# Substitutions in a nanobody designed against FliW

A tryptophan on a short helix marks the site addressed here on FliW, a flagellar assembly protein from Micrococcales. Hydrophobic strand residues and an acidic loop lie nearby. All structures and outcomes below are model predictions, untested by experiment.

Target sequence: MTAITFVTPPPGLDARRFELLAEDDDGVYTLAALDAPGVEMLVLTPTRWVPDYAPAIPAADLDRIGAGDEEPVLLVVANARHGAVSVNLVAPVLVHPDTGAAVQAILEGQGHELRRELAPA

Starting nanobody, numbered sequentially along the chain: QVQLVESGGGLVQAGGSLRLSCAVSGRTSDIKATGWFRQAPGKEREFVATISGSGRIPLYADSVKGRFTISRDTAKNMVFLQMNSLKIEDTALYYCAVSDKGFILYAFYPEGYDYWGQGTQVTVSS

Predicted starting complex, target first:
Amino acid sequence: MTAITFVTPPPGLDARRFELLAEDDDGVYTLAALDAPGVEMLVLTPTRWVPDYAPAIPAADLDRIGAGDEEPVLLVVANARHGAVSVNLVAPVLVHPDTGAAVQAILEGQGHELRRELAPA
Amino acid sequence: QVQLVESGGGLVQAGGSLRLSCAVSGRTSDIKATGWFRQAPGKEREFVATISGSGRIPLYADSVKGRFTISRDTAKNMVFLQMNSLKIEDTALYYCAVSDKGFILYAFYPEGYDYWGQGTQVTVSS
Repeated sequence: MTAITFVTPPPGLDARRFELLAEDDDGVYTLAALDAPGVEMLVLTPTRWVPDYAPAIPAADLDRIGAGDEEPVLLVVANARHGAVSVNLVAPVLVHPDTGAAVQAILEGQGHELRRELAPA
Repeated sequence: QVQLVESGGGLVQAGGSLRLSCAVSGRTSDIKATGWFRQAPGKEREFVATISGSGRIPLYADSVKGRFTISRDTAKNMVFLQMNSLKIEDTALYYCAVSDKGFILYAFYPEGYDYWGQGTQVTVSS
């Protein structure tokens, strides 16, 4: 799956259609807007990079992407700040595995870190 | 098995610009990141910027973000650091380095880089 379409644009962006581009490292991707050159996000698969991440996905967010009882693909947005790569665990991107429909869910109240720094083991 | 040659250093006035180049040769197929570090006298070597093997993902130290731009010419195995709005505190010996360990966890740390160039001096005067 290489095409992702957000049902609503991610917060702060004026773009809905993205391409998921694999990087050299496993579970590392660039999410690049198709209609807005230069709009890109670094995203990681949490199973590879944050294996203890076990968010409760609200049914409303699953309904927005039409997932029903299917398990969504999770991606977390990564940023380089304060001399480290960190991931936003409060607002994962949910992707329907068959259609590519996506939403950025906001998981307030679950105790997740807004900026989880990644460090060597 | 990898050789790095930096160039483009020199003397520049504060507020000026300079472009560093890093030529990477040898066994380049395993390179996951190519980065720039700097060391001022009496200080530890510090991270400046790095770029993924694909050339799509640049990462910057907070102190240079918005002023420096790292880029890669994959066809020539060249990595560049465009330094704008230079400040006196940017004065340092700048090193190019490559890592085969992975981009996400080790990008900011000198110990994540296996091959280093000799360095090129950047001196910013007032």

Initially, the binder's CDR2 meets target E23, while its CDR3 covers target W49, V85 and P120. Every substitution is in the binder.

## R56N

Carrying R56N, the binder is predicted to be far weaker than the starting design. In CDR2, R56 forms a salt bridge with target E23, hydrogen-bonds to the A22 backbone and lies against L21 and E23. The variant cannot be placed reliably, probably because asparagine lacks arginine's charge and reach. R56 stays.

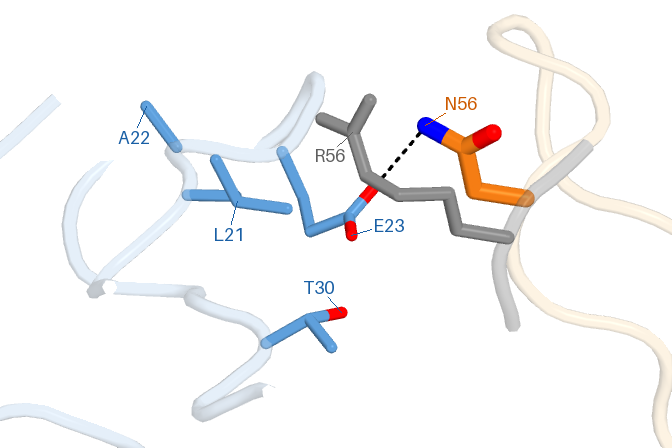
R56N beside target L21, A22, E23 and T30, with the old side chain gray, the new one orange and target residues blue. Only one of the repeated predictions is pictured each time, with dashes for its possible hydrogen bonds; only those that persist from model to model count as bonds in the text.

## L59W, Y106W and Y109L

L59W, Y106W and Y109L together tighten the predicted hold on the target. In CDR2, L59 reaches only target A80, whereas W59 also covers L42 and V85, plausibly filling out this hydrophobic surface. CDR3 positions 106 and 109 remain against target P120. Binder K32 gains contact with target D24, while R56, D62 and F108 each give up some contact. No substitution can be credited alone, and all are carried forward.

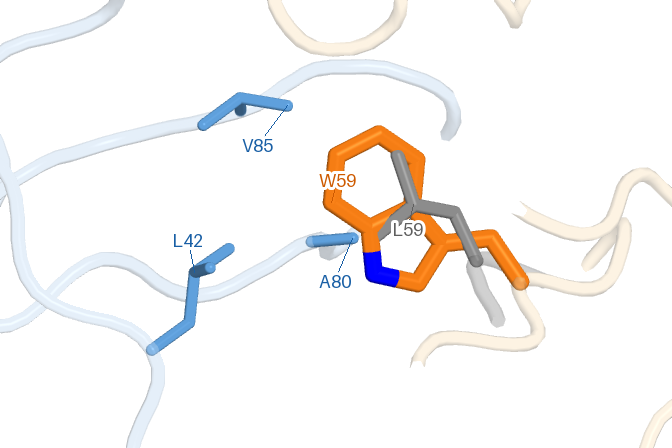
L59W with target L42, A80 and V85.

## I57Y, G102F and I104L

Relative to the best design so far, I57Y, G102F and I104L make a much poorer predicted binder. Beforehand, I57 in CDR2 rests on target E23 and L42. In CDR3, G102 grazes target D25, and I104 sits among V28, L44, W49 and V85. No dependable pose emerges. The added rings may crowd the interface, but the cause is unresolved and the set is dropped.

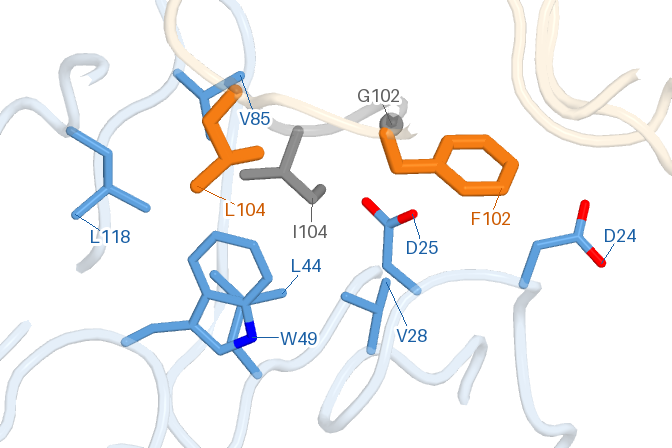
I104L and G102F, laid onto the earlier design's pose, near target D25, V28, L44, W49 and V85.

## W59L, I104L and P110V

For W59L, I104L and P110V, the computed verdict is a loss. L59 retains target A80 but releases L42 and V85. L104 keeps its backbone hydrogen bond to target D25 and most of its packing, but leaves V28. Position 110 makes no lasting contact as either residue. Thinner hydrophobic coverage is a likely explanation, and none is kept.

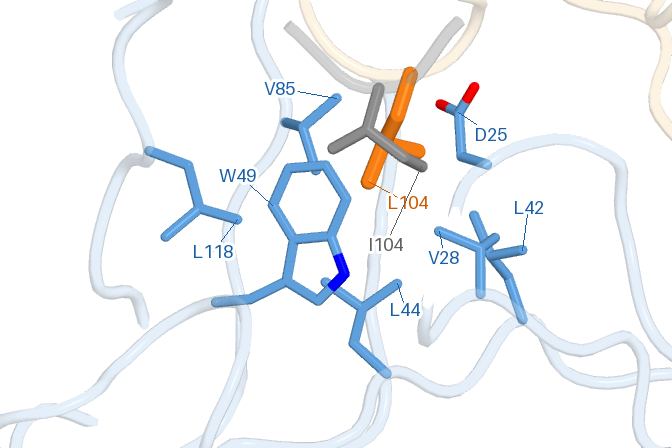
I104L with target D25, V28, L44, W49 and V85.

## S52N and F108M

The candidate with S52N and F108M is predicted to outperform the best design so far. In CDR2, S52 only brushes target E23, while the longer N52 hydrogen-bonds to it, an amide being a good donor to a carboxylate. In CDR3, M108 covers target A80, G83 and A84 just as phenylalanine does. The new bond may explain the gain, though it is not isolated. Both are retained.

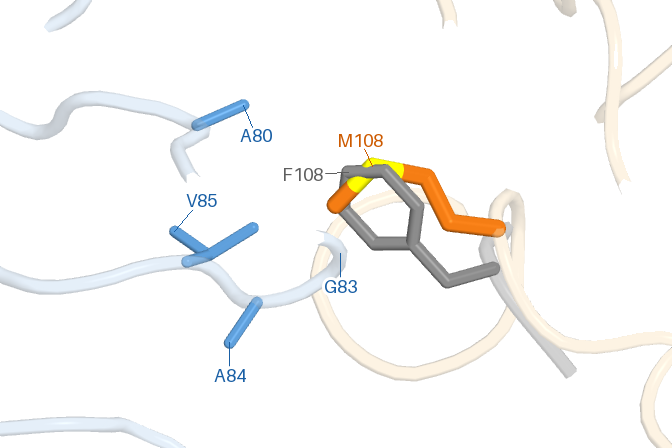
F108M with target A80, G83, A84 and V85.

## G53S

With G53S, the binder is probably stronger than the best design so far. This CDR2 position makes only glancing contact with target D24 before and after, but K32 in CDR1 now forms a salt bridge with D24. The benefit seems indirect, perhaps because serine restricts a loop that glycine leaves flexible. S53 is carried forward.

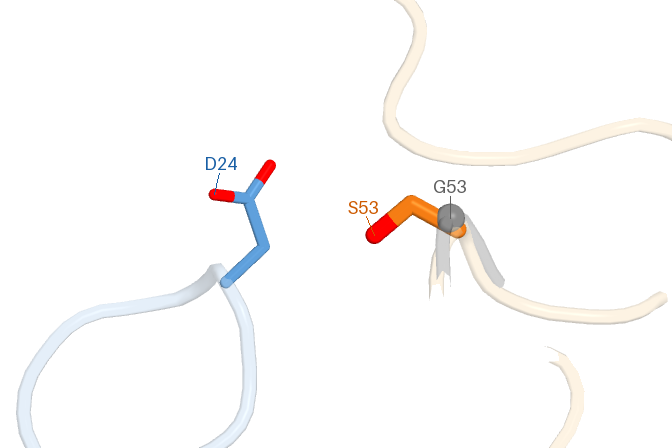
G53S beside target D24.

## S53Y, F103R and L105I

S53Y, F103R and L105I leave the modelled hold much looser. In the best design so far, S53 skirts target D24, the F103 backbone bonds to D25, and L105 spans W49, L118, A119 and P120. The variant has no credible placement. Bulk at 53, charge at 103 or altered branching at 105 could each be responsible. All are discarded.

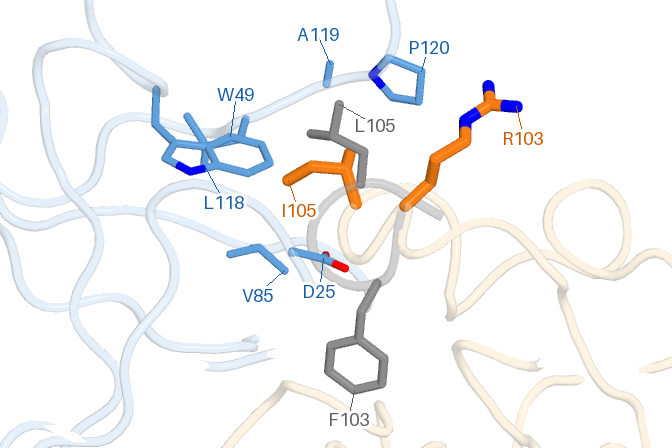
L105I and F103R, laid onto the earlier design's pose, near target D25, W49, L118 and P120.

## S53E and L109P

Against the best design so far, S53E and L109P give a poorer predicted binder. E53 just reaches target E23, bringing negative charge toward an acidic loop, and P109 gives up leucine's contact with target P120. Binder K32 loses target D24, and the F103 backbone bond to D25 disappears. Repulsion and a proline-constrained CDR3 are both plausible causes. Neither is adopted.

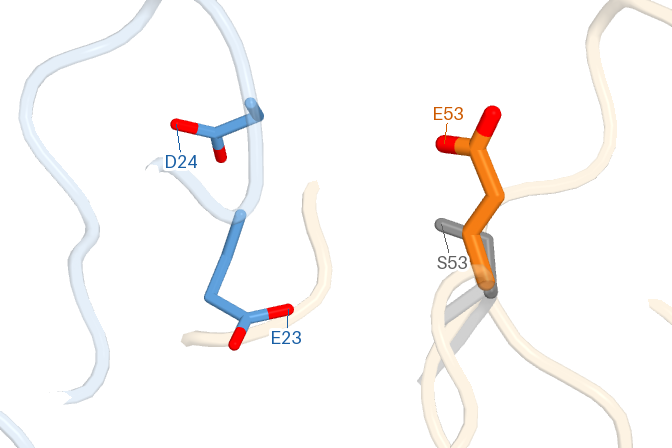
S53E with target E23 and D24.

## S53R and R56K

S53R with R56K is computed to be a large loss. R53 gains a backbone hydrogen bond with target D24. However, K56 hardly meets E23, surrendering arginine's salt bridge, its bond to A22 and its packing, which by now includes target T30. Binder K32 and N52 also lose their links to the acidic loop. Positive charge alone appears insufficient at 56, although R53 may share responsibility. The pair is dropped.

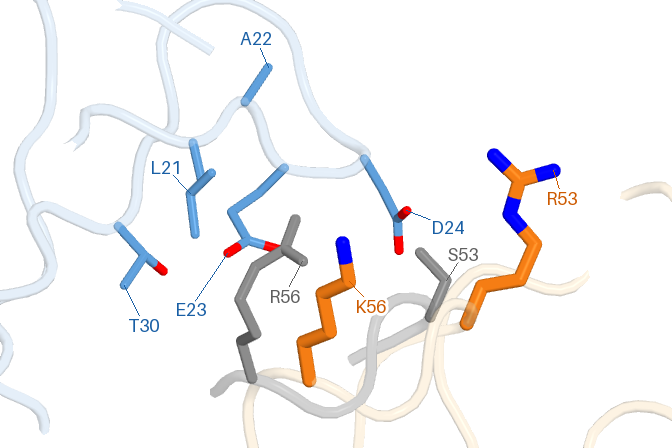
R56K and S53R with target L21, A22, E23, D24 and T30.

## F103L, L105I and W106F

A candidate bearing F103L, L105I and W106F falls far short of the best design so far in predicted binding. The original CDR3 residues supply a backbone bond to target D25 and packing from W49 to P120. Although the replacements are all hydrophobic, the pose becomes uncertain, suggesting that shape matters here. L105I also appears in an earlier unplaced candidate, but never alone. None is kept.

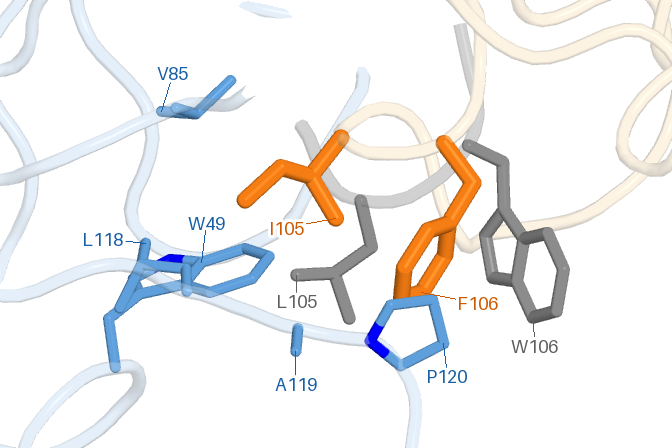
L105I and W106F, laid onto the earlier design's pose, near target W49, L118, A119 and P120.

## P58K and G102I

Carrying P58K and G102I, the binder is expected to be stronger than the best design so far. Position 58 in CDR2 stays clear of steady contact. I102 lies against target D25 and W49, where glycine only grazes D25, so an aliphatic side chain may fill spare room beside the indole. Binder K32 shifts its salt bridge from target D24 to D25, and I104 loses its D25 bond and V85 contact. Both substitutions are retained, their contributions unseparated.

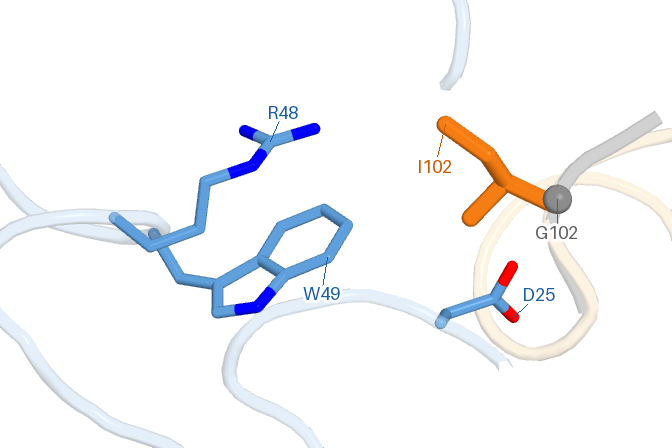
G102I with target D25, R48 and W49.

## R56H and I57Y

R56H and I57Y greatly loosen the predicted hold. They replace the arginine paired with target E23 and the isoleucine resting on E23 and L42, and no trustworthy pose results. Histidine is shorter and mostly neutral, so it probably cannot reproduce arginine's interactions. Tyrosine may add crowding. Both are set aside.

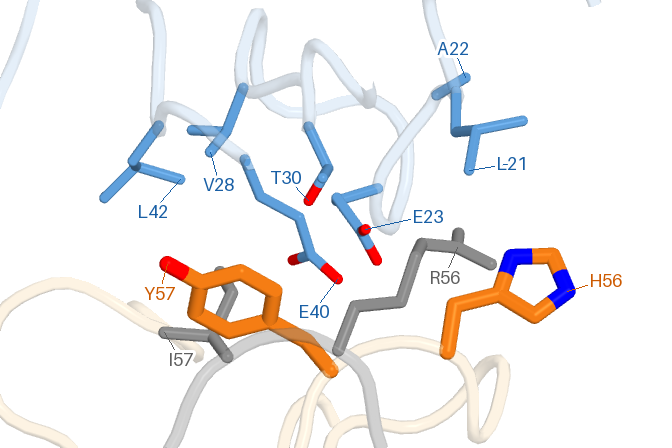
R56H and I57Y near target L21, A22, E23, T30 and L42.

## N52Y

Relative to the best design so far, N52Y makes a far poorer predicted binder. N52 hydrogen-bonds to target E23, whereas the tyrosine variant cannot be positioned with confidence. Since serine and asparagine both fit here, the ring is probably too large. N52 stays.

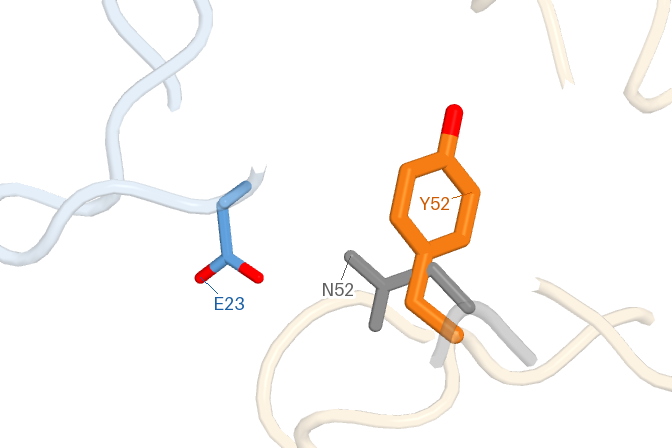
N52Y beside target E23.

## K32T and L105R

The modelled verdict on K32T and L105R is a loss. T32 forfeits the salt bridge to target D25 and only skims D24. R105 keeps target W49 and reaches A121, but leaves L118, A119 and P120 and approaches the like-charged R48. Binder W106 slides from target P120 to A121, and S53 gains a hydrogen bond to D24. Poorer electrostatics and lost packing seem to outweigh these additions, and neither is kept.

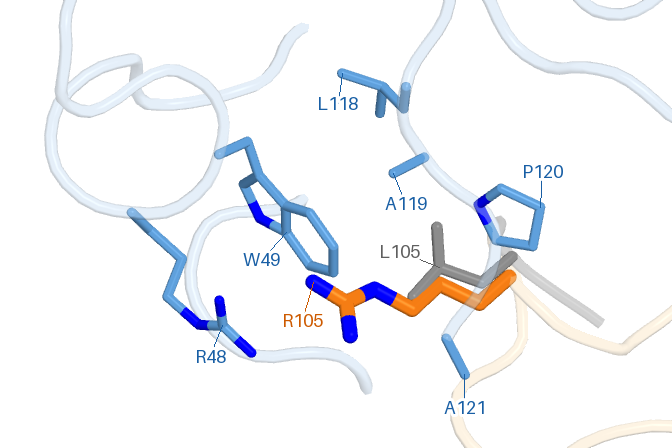
L105R with target R48, W49, L118, P120 and A121.

## W59L, I104L and M108F

With W59L, I104L and M108F, the candidate is predicted to underperform the best design so far. L59 loses target V85 and scarcely reaches A80. L104 trades target W49 for L42 and V85, and F108 trades A80 for V85. Reduced coverage of A80 and W49 may be the cost. W59L and I104L again lose in combination, so their effects remain entangled. The set is dropped.

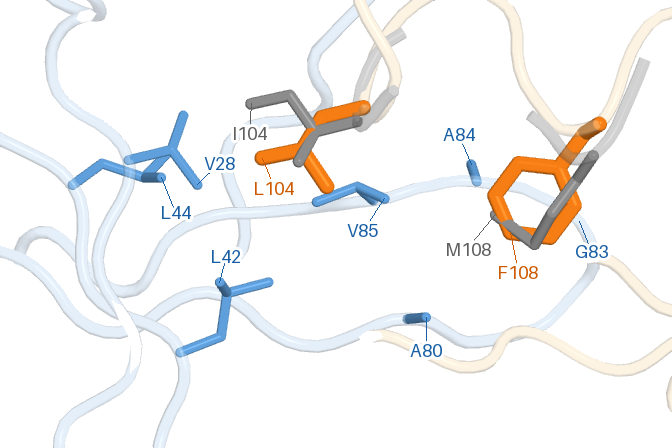
I104L and M108F with target V28, L42, L44, A80, A84 and V85.

## Resulting design

The best design overall carries S52N, G53S, P58K, L59W, G102I, Y106W, F108M and Y109L. It is predicted to bind far better than the start, with a confidently modelled interface.

Final sequence: QVQLVESGGGLVQAGGSLRLSCAVSGRTSDIKATGWFRQAPGKEREFVATINSSGRIKWYADSVKGRFTISRDTAKNMVFLQMNSLKIEDTALYYCAVSDKIFILWAMLPEGYDYWGQGTQVTVSS

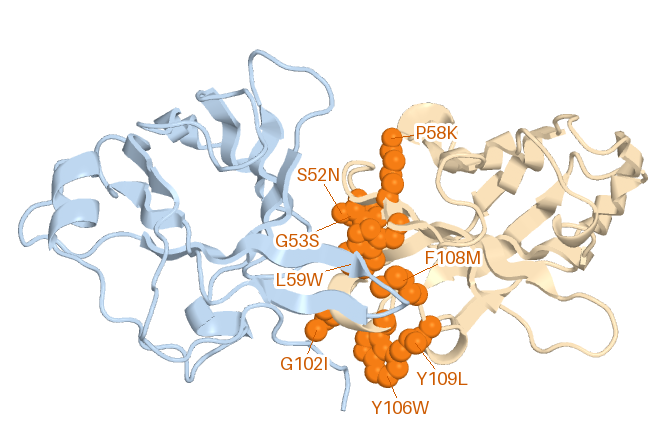
The final complex, with the target pale blue, the binder pale orange and side chains differing from the start as orange spheres.

## What the predictions favor

At the target's acidic loop, the predictions favor arginine at binder position 56 and small hydrogen-bond donors at 52 and 54, all engaging E23. Serine suits 53, and lysine at 32 pairs with D24 or D25.

Elsewhere they favor closely fitted hydrophobic side chains. Binder I102, I104 and L105 surround target W49, I57 meets L42, W59 and M108 cover the surface around A80, and W106 and L109 rest on P120.

The clearest changes to avoid are asparagine at 56 and tyrosine at 52, each tested alone. Evidence from combinations also argues against lysine or histidine at 56, large or charged residues at 53, tyrosine at 57, positive charge near target R48, and even conservative swaps at 104 and 105.